The target is an SRPBCC family protein from Candidatus Manganitrophaceae bacterium.

Target sequence: MNSHTRTVTIQAEWKKVYDFLANPANLPKWAICFCQDIKHDANDWIVTTPMGEMKIRYDTDAERGLIDFYYGPDSNPAFTRVVPNGPEGTKYIFTFFQGPEIPDEVFAEQIKGLKTELSVLKDLMEN

Starting binder, a 77-residue minibinder: SPEIERYKRKFFRAYARVVRLRIRVAEAEIRGGEEAARELARLERELERARRGRRAIGRKLRRLGPEAYERLLRALQ

Predicted starting complex, target first:
């Protein structure tokens, strides 16, 4: 199983960054390659992605800076951490995994998408 | 099935195109300005066409091989 970890350093207070990321309504504002749209339907969050619609579940622990994403019917994970980088800074750490049917070249495109998404997040938080 | 495999490849190419267009949109939004605004208008039209194309390929793949299509969706990140 192949995986990829990428980080971004953000010049913004970590609680601000955490609160933004922990709110599912904000997903389309930064995860623009993955999330075309998100809606709350009954007790579920439903994302529209380039692959189709799927459920996404957030598992969060603000005290530890944890935001884990579980998406699709198999609850595929992305493990993320928001940590302080000094009193006015944040490091965001994002790990995700190559799905079993995903070709290597498609996984490479997903990695490029994540890089762009983390840049978008940085720009949003630092404005 | 060769046809199912052919449409799986088409599906992934369409997916990748959507991702690349989203990246270009983000880059243009960050640059800003009048030239970027015109580029964004073109990119948004291309993106909508790409999304429609990806959906059409998905529907065809679902008809050809419902189990293969379901397995593909379950393997999403």
């Amino acid at each position: 199983m192949n995986s990829h970890t990428r980080t971004v350093t953000i010049q913004a207070e970590w609680k601000k960054v955490y609160d933004f990321l922990a709110n599912p309504a904000n997903l389309p504002k930064w995860a623009i390659c993955f999330c075309q749209d998100i809606k709350h339907d009954a007790n579920d969050w439903i994302v529209t992605t380039p692959m189709g619609e799927m459920k996404i579940r957030y598992d969060t622990d603000a005290e530890r800076g944890l935001i884990d994403f579980y998406y699709g019917p198999d609850s595929n994970p992305a493990f993320t951490r928001v940590v302080p980088n000094g009193p006015e800074g944040t490091k965001y750490i994002f790990t995700f995994f190559q799905g079993p049917e995903i070709p290597d070249e498609v996984f490479a495109e997903q990695i490029k998408g994540l890089k762009t998404e983390l840049s978008v997040l940085k720009d949003l938080m630092e404005n | 099935s060769p046809e199912i495999e052919r449409y799986k490849r088409k599906f992934f190419r369409a997916y990748a195109r959507v991702v690349r267009l989203r990246i270009r949109v983000a880059e243009a939004e960050i640059r800003g300005g009048e030239e970027a605004a015109r580029e964004l208008a073109r990119l948004e039209r291309e993106l909508e066409r790409a999304r429609r194309g990806r959906r059409a390929i998905g529907r065809k793949l679902r008809r050809l091989g419902p189990e293969a299509y379901e397995r593909l969706l379950r393997a999403l990140q």

All structures and binding changes here are computed from a model of each variant's interface, and none has been measured.

When R to L at position 20 is introduced into the starting binder, predicted binding is much weaker. R20, on the binder's first helix, lies against target E109, and with leucine the model cannot place the binder reliably. Arginine's reach and charge probably suit this acidic neighbor. The starting design remains the incumbent.

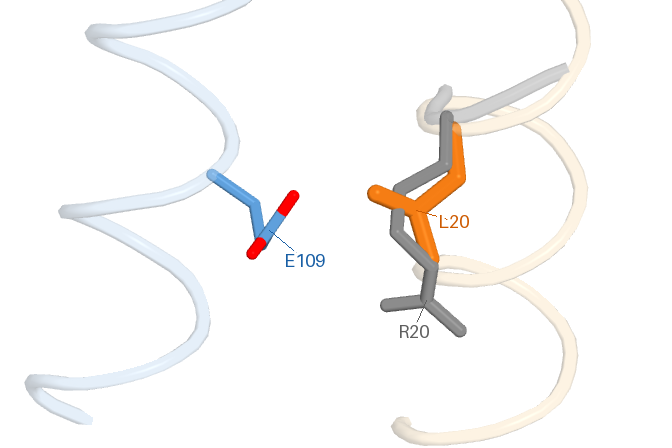
R to L at position 20 near target E109, with the variant laid onto the earlier pose; the old side chain is gray, the new one orange and target residues blue. Throughout, dashed lines are the polar contacts of just the one model drawn; the description keeps to bonds found in a majority of the models.

In this model, R to K at position 6, F to L at 11, A to E at 41 and R to E at 42 together leave binding about the same. Binder positions 6, 41 and 42 have no lasting contact with the target before or after. L11 rests on target M51 as F11 did, suggesting that this contact does not need an aromatic ring. None of these mutations is kept.

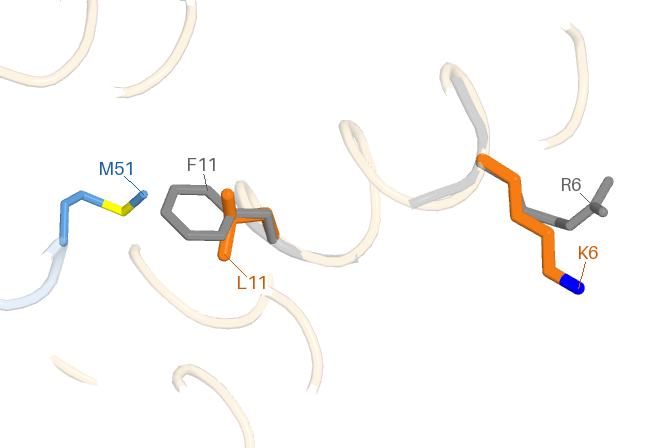
F to L at position 11 and R to K at 6, with target M51.

F to A at position 12, in the first helix, is predicted to weaken binding sharply. F12 covers a nonpolar patch formed by target I102, P103 and V106, and the alanine variant has no dependable docked position. A methyl group presumably cannot cover the same surface, so this phenylalanine looks like an anchor. It stays.

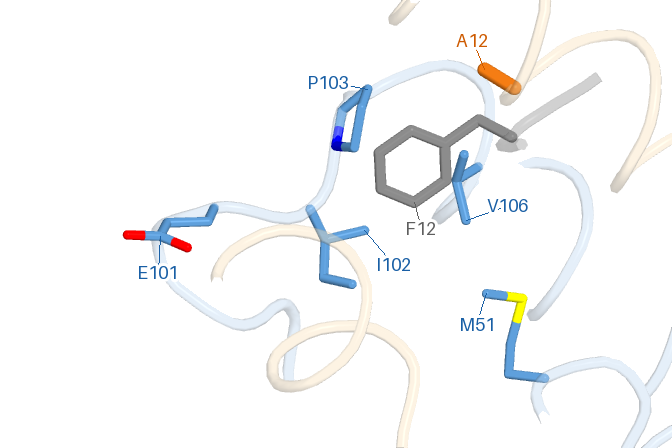
F to A at position 12, with target I102, P103 and V106.

With Q to P at position 77, the modelled complex seems more tightly bound. The binder's terminal glutamine touched target Y71 and hydrogen-bonded to the backbone of target F97. Proline gives up that bond but sits against both F34 and Y71, while binder R74 slips off target P73. Proline rings pair well with aromatics, which may explain the gain. This becomes the incumbent.

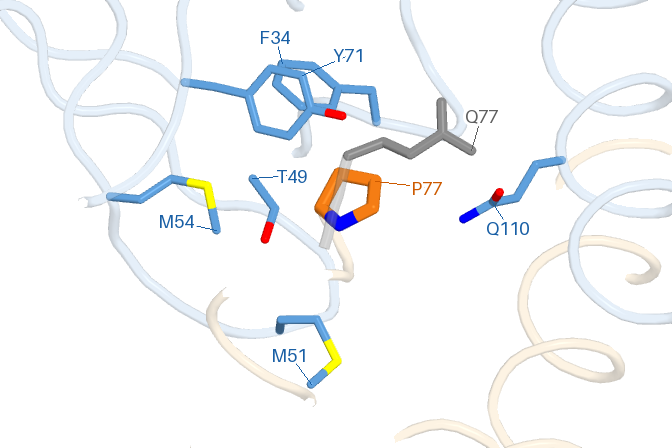
Q to P at position 77 near target F34 and Y71, with the old binder laid onto the new pose.

When R to L at position 54 goes into the incumbent, predicted binding improves greatly. R54, on the second helix, touched target P50 and hydrogen-bonded to its backbone. Leucine keeps only the nonpolar contact, and binder R74 returns to target P73. A greasy side chain is apparently worth more beside this proline than a backbone hydrogen bond. L54 is carried forward.

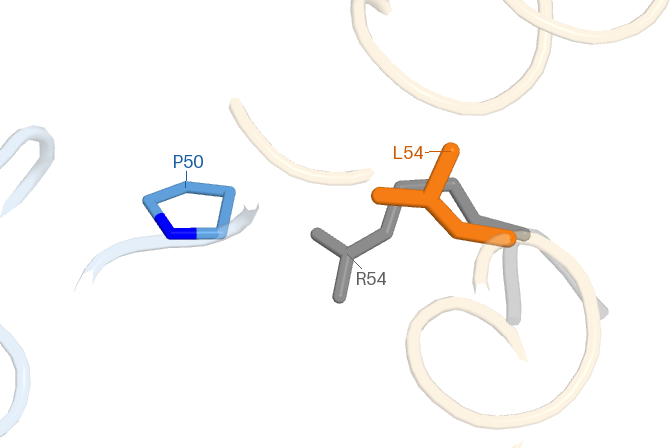
R to L at position 54, with target P50.

In this model, R to E at position 51 appears to leave the binder worse at binding. R51, also on the second helix, lay against target Q36, and glutamate hydrogen-bonds to it instead. Binder I30 gains contact with target V120, but binder Y15 loses target P50. That lost packing, or added negative charge facing a target with many acidic residues, may outweigh the new bond. R51 is retained.

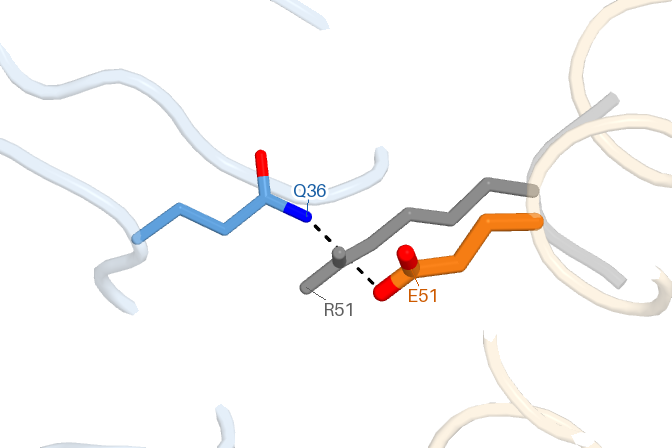
R to E at position 51, with target Q36.

The next round combines K to E at position 8, R to G at 71, L to M at 72 and P to F at 77, and predicted binding falls steeply. Binder K8 and R71 both formed salt bridges with target E101, and neither replacement holds the target. M72 loses a faint contact with target M51, while F77 adds target M54 to F34 and Y71. Stripping the positive partners from E101 is a plausible cause, though no mutation is isolated. The set is dropped.

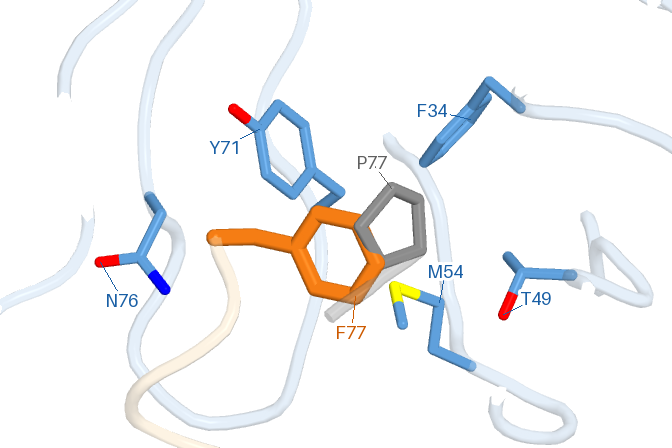
P to F at position 77 near target F34, M54 and Y71, with the old binder laid onto the new pose.

With V to D at position 19, R to A at 20, R to S at 74 and A to E at 75, the predicted complex seems far looser, and its geometry becomes uncertain. In the incumbent, V19 and R20 touch target E109, R74 bridges to target D74, and A75 touches target I102. Adding acids and removing arginines beside acidic target residues is likely unfavorable, and position 20 has already proved sensitive. The incumbent stands.

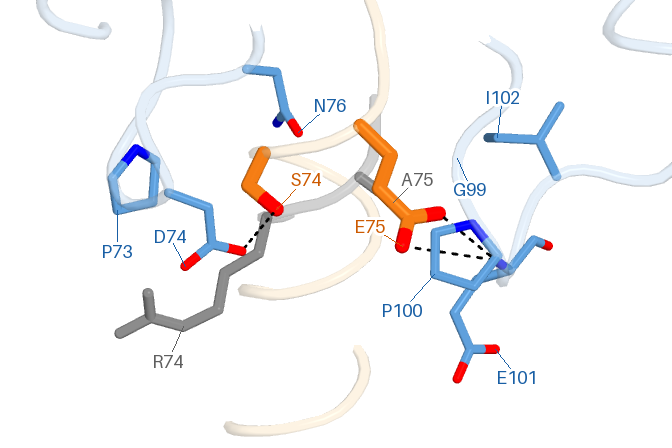
A to E at position 75 and R to S at 74, with target P73, D74, E101 and I102.

When R to K at position 22 and R to K at 74 are introduced together, predicted binding weakens. K22 still touches target I32 and C33 and bonds to the I32 backbone, but loses arginine's bond to the C35 backbone. K74 keeps its other contacts but loses the salt bridge to target D74, and binder V19 leaves target E109. Lysine preserves charge without reproducing arginine's hydrogen bonding, though which change matters is unresolved. Neither is kept.

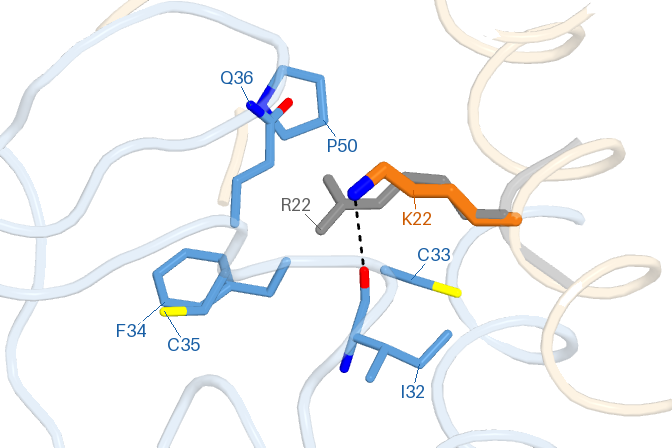
R to K at position 22, with target I32, C33 and C35.

In this model, R to K at position 20, L to Q at 54, L to F at 72 and R to Q at 74 leave the binder much worse at binding. K20 only grazes target E109, and Q54 trades packing on target P50 for a backbone hydrogen bond. F72 has no stable contact, and Q74 retains only target P73. Binder R71 also loses its bridge to target E101. The changes at 20 and 54 fit the earlier preferences, but blame cannot be assigned, and all are discarded.

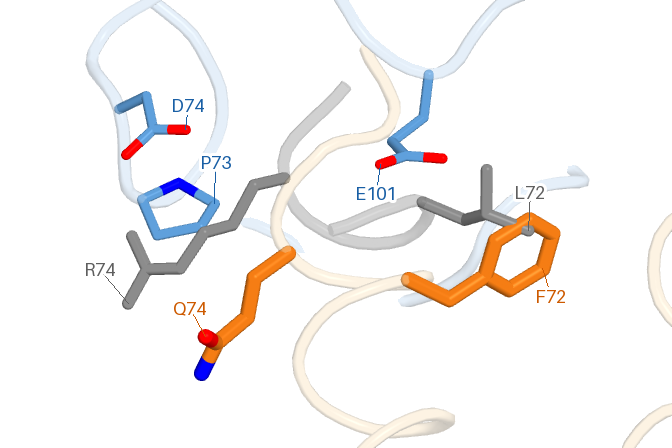
R to Q at position 74 and L to F at 72, with target P73, D74 and E101.

Y to F at position 69, in the third helix, is predicted to weaken binding. Neither residue holds a contact with the target. Elsewhere, binder Y15 and P77 gain target Q110, A75 gains target P100, and V19 loses target E109. These shifts do not explain the result. Y69 stays.

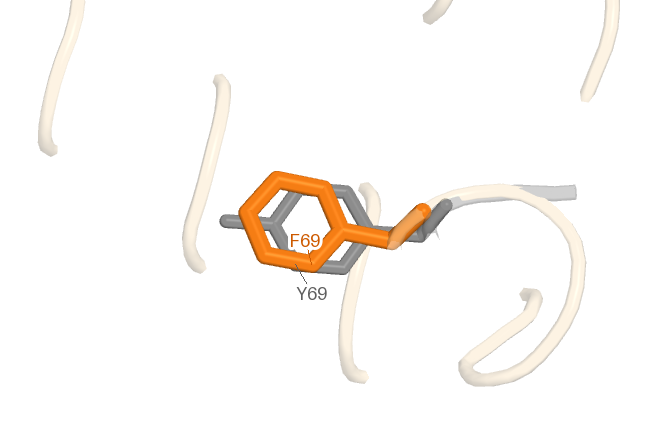
Y to F at position 69, with no target residue close enough to draw.

With F to L at position 11 and L to R at 73, the modelled complex seems more tightly bound. Both binder positions touch target M51 before and after, and binder L54 now reaches it too, although F12 loses target I102. Arginine can lay its aliphatic stem against methionine while keeping its charge exposed. L11 appeared earlier in a neutral combination, which hints at R73 without proving it. Both mutations enter the incumbent.

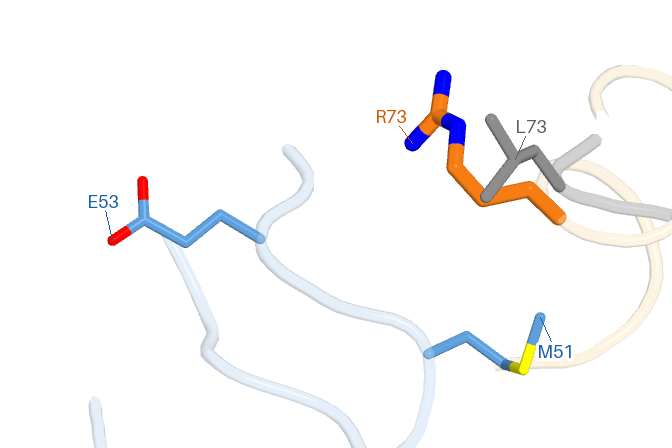
L to R at position 73, with target M51 and E53.

When F to M at position 12, A to G at 16, R to G at 71 and L to Y at 76 are introduced, predicted binding drops heavily, and no reliable arrangement emerges. The set removes the ring on target P103 and V106, one salt bridge to E101, and the leucine on M51 and I102. Two glycines may also destabilize the binder's helices. Any of these could contribute, and none is kept.

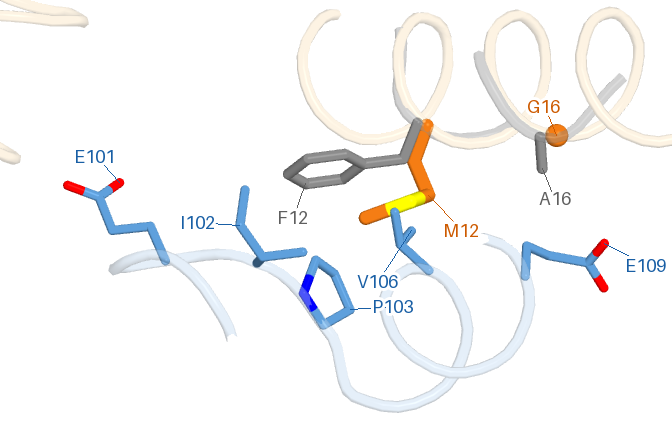
F to M at position 12 and A to G at 16 near target P103, V106 and E109, with the variant laid onto the earlier pose.

In this model, L to P at position 54, L to V at 72, R to K at 73 and L to R at 76 leave binding much weaker. P54 only brushes target P50, and V72 remains marginal. K73 lets go of the target, and R76 moves from target M51 and I102 to F34. Much of the packing around M51 disappears, and proline may distort the second helix, so there are several likely causes. The incumbent is unchanged.

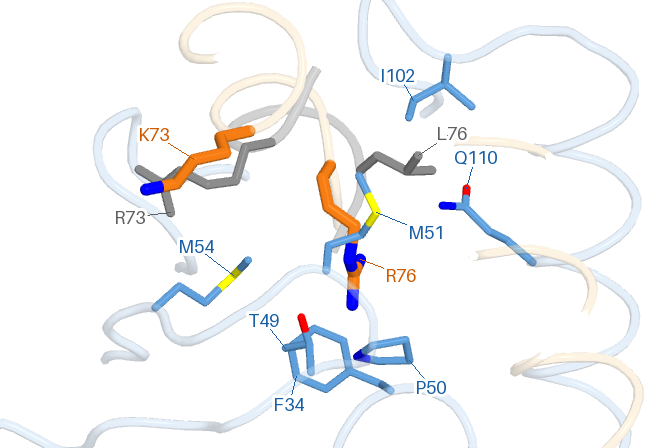
L to R at position 76 and R to K at 73, with target F34, M51 and I102.

R to G at position 74, in the third helix, leaves predicted binding about as it is. Glycine loses target P73 and the salt bridge to target D74, but keeps the backbone hydrogen bond to target N76. Meanwhile binder F12 regains target I102, and binder R73 bonds to the target M51 backbone. The side chain seems dispensable here, which cautions against blaming position 74 for the earlier combined losses. The incumbent keeps R74.

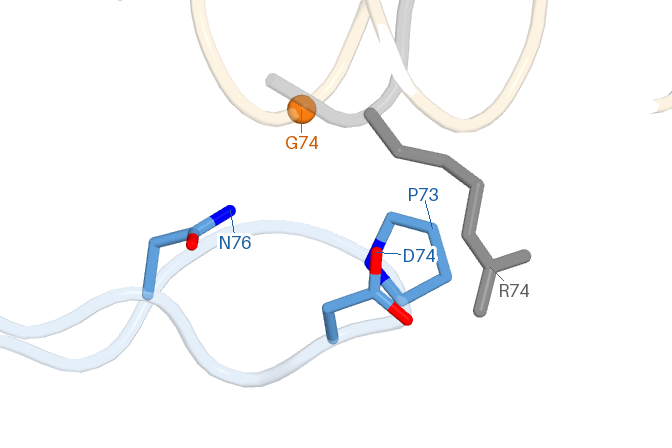
R to G at position 74, with target P73, D74 and N76.

With A to I at position 16, R to L at 22, I to L at 30 and A to Q at 75, the predicted complex seems tighter. Alanine 16 hardly reached target E109, whereas I16 lies across E105, V106 and E109. L22 keeps target C33 but gives up I32, which binder A26 now touches. L30 settles on target V120 and D123, and Q75 spreads along target G99 to I102, bonding to the E101 backbone. Binder R20 gains a salt bridge to target E109, while Y15 loses its hydrogen bond to target Q110. Broader packing along the first helix may underlie the gain, but the credit belongs to the set, which becomes the incumbent.

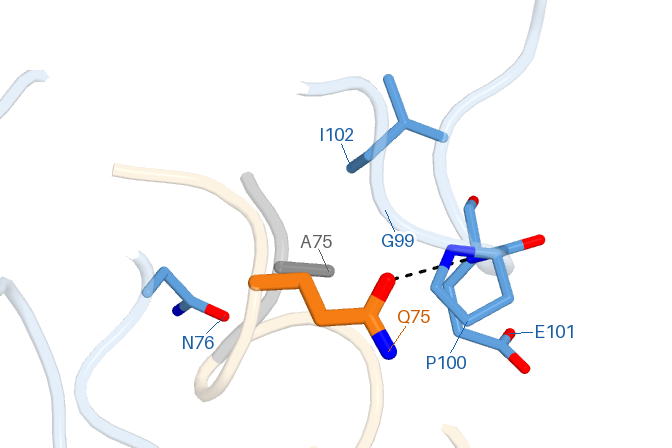
A to Q at position 75, with target G99, P100, E101 and I102.

When Q to A at position 75 is introduced, predicted binding is essentially unchanged. Alanine retains target P100 and I102 but loses G99 and E101, and binder Y15 recovers its bond to target Q110. This reversion suggests that the previous gain came mainly from among the mutations at 16, 22 and 30. Q75 remains in the incumbent.

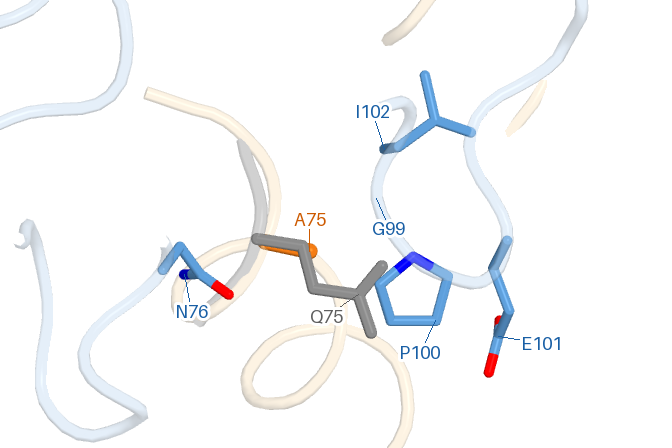
Q to A at position 75, with target P100, E101 and I102.

In this model, L to M at position 11 leaves the binder no better or worse at binding. Methionine rests on target M51 just as leucine and phenylalanine did, so the site seems to accept various sizeable nonpolar side chains. L11 stays.

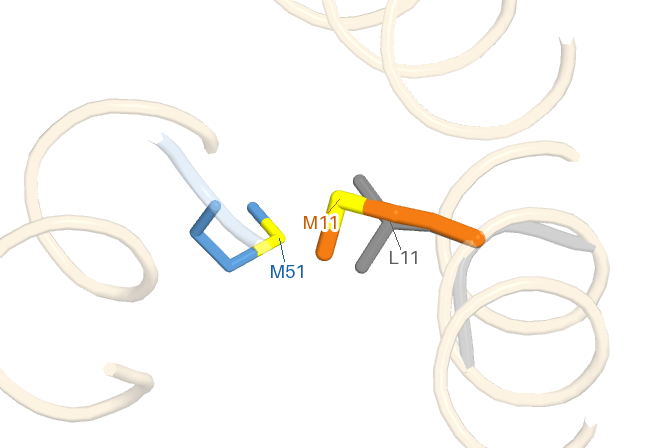
L to M at position 11, with target M51.

L to V at position 11 and I to W at 23, both in the first helix, are predicted to weaken binding. V11 still touches target M51, and W23 adds target C33 to isoleucine's K112, G113 and T116. However, binder R51 loses target Q36, R71 loses packing on target E101, and R73 loses its bond to the target M51 backbone. Tryptophan may be too bulky over G113, or valine too short or poorly suited to a helix. Neither is adopted.

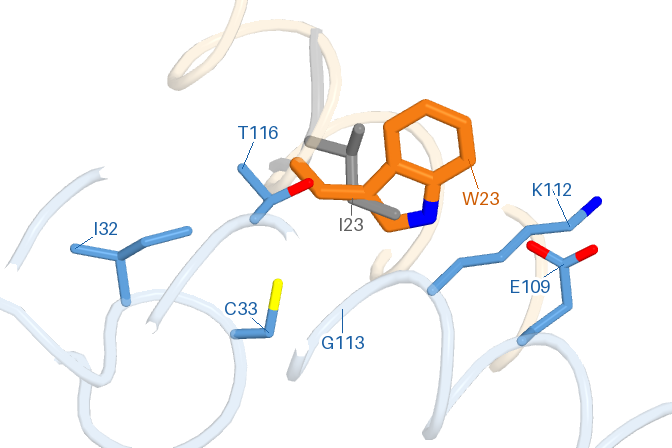
I to W at position 23, with target C33, K112, G113 and T116.

The best design overall is the incumbent from round 16, predicted to bind far better than the start and with a confidently modelled interface. It carries the new residues L11, I16, L22, L30, L54, R73, Q75 and P77.

Final binder: SPEIERYKRKLFRAYIRVVRLLIRVAEAELRGGEEAARELARLERELERARRGLRAIGRKLRRLGPEAYERLRRQLP

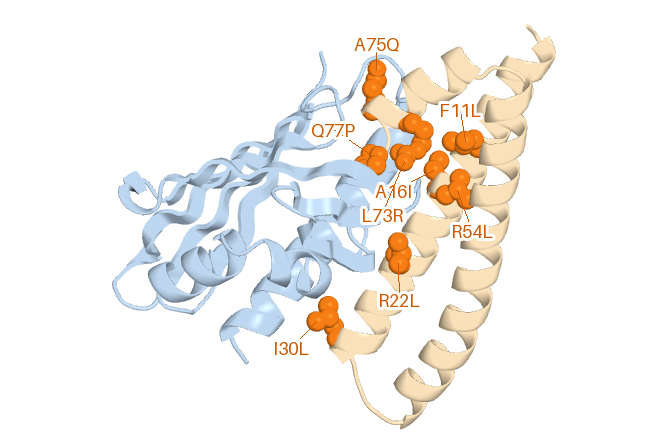
The whole final complex, with the target pale blue, the binder pale orange and side chains that differ from the start as orange spheres.

For this target, the predictions favor nonpolar packing flanked by positive charge. The clearest preferences, each from a single mutation, are phenylalanine at binder position 12 over target P103 and V106, arginine at 20 beside E109, leucine at 54 on P50, and proline at 77 against F34 and Y71. R51 is preferred to glutamate, and Y69 to phenylalanine for reasons the contacts do not reveal.

Combined mutations give softer support for aliphatic side chains at binder positions 16, 22, 23 and 30, for R73 and L76 around target M51, and for K8 and R71 beside target E101. Position 11 accepts several larger nonpolar residues, and the side chains at 74 and 75 seem to matter little. The predictions argue against shrinking F12, replacing R20, adding acids at the interface, or trading nonpolar packing for a lone hydrogen bond.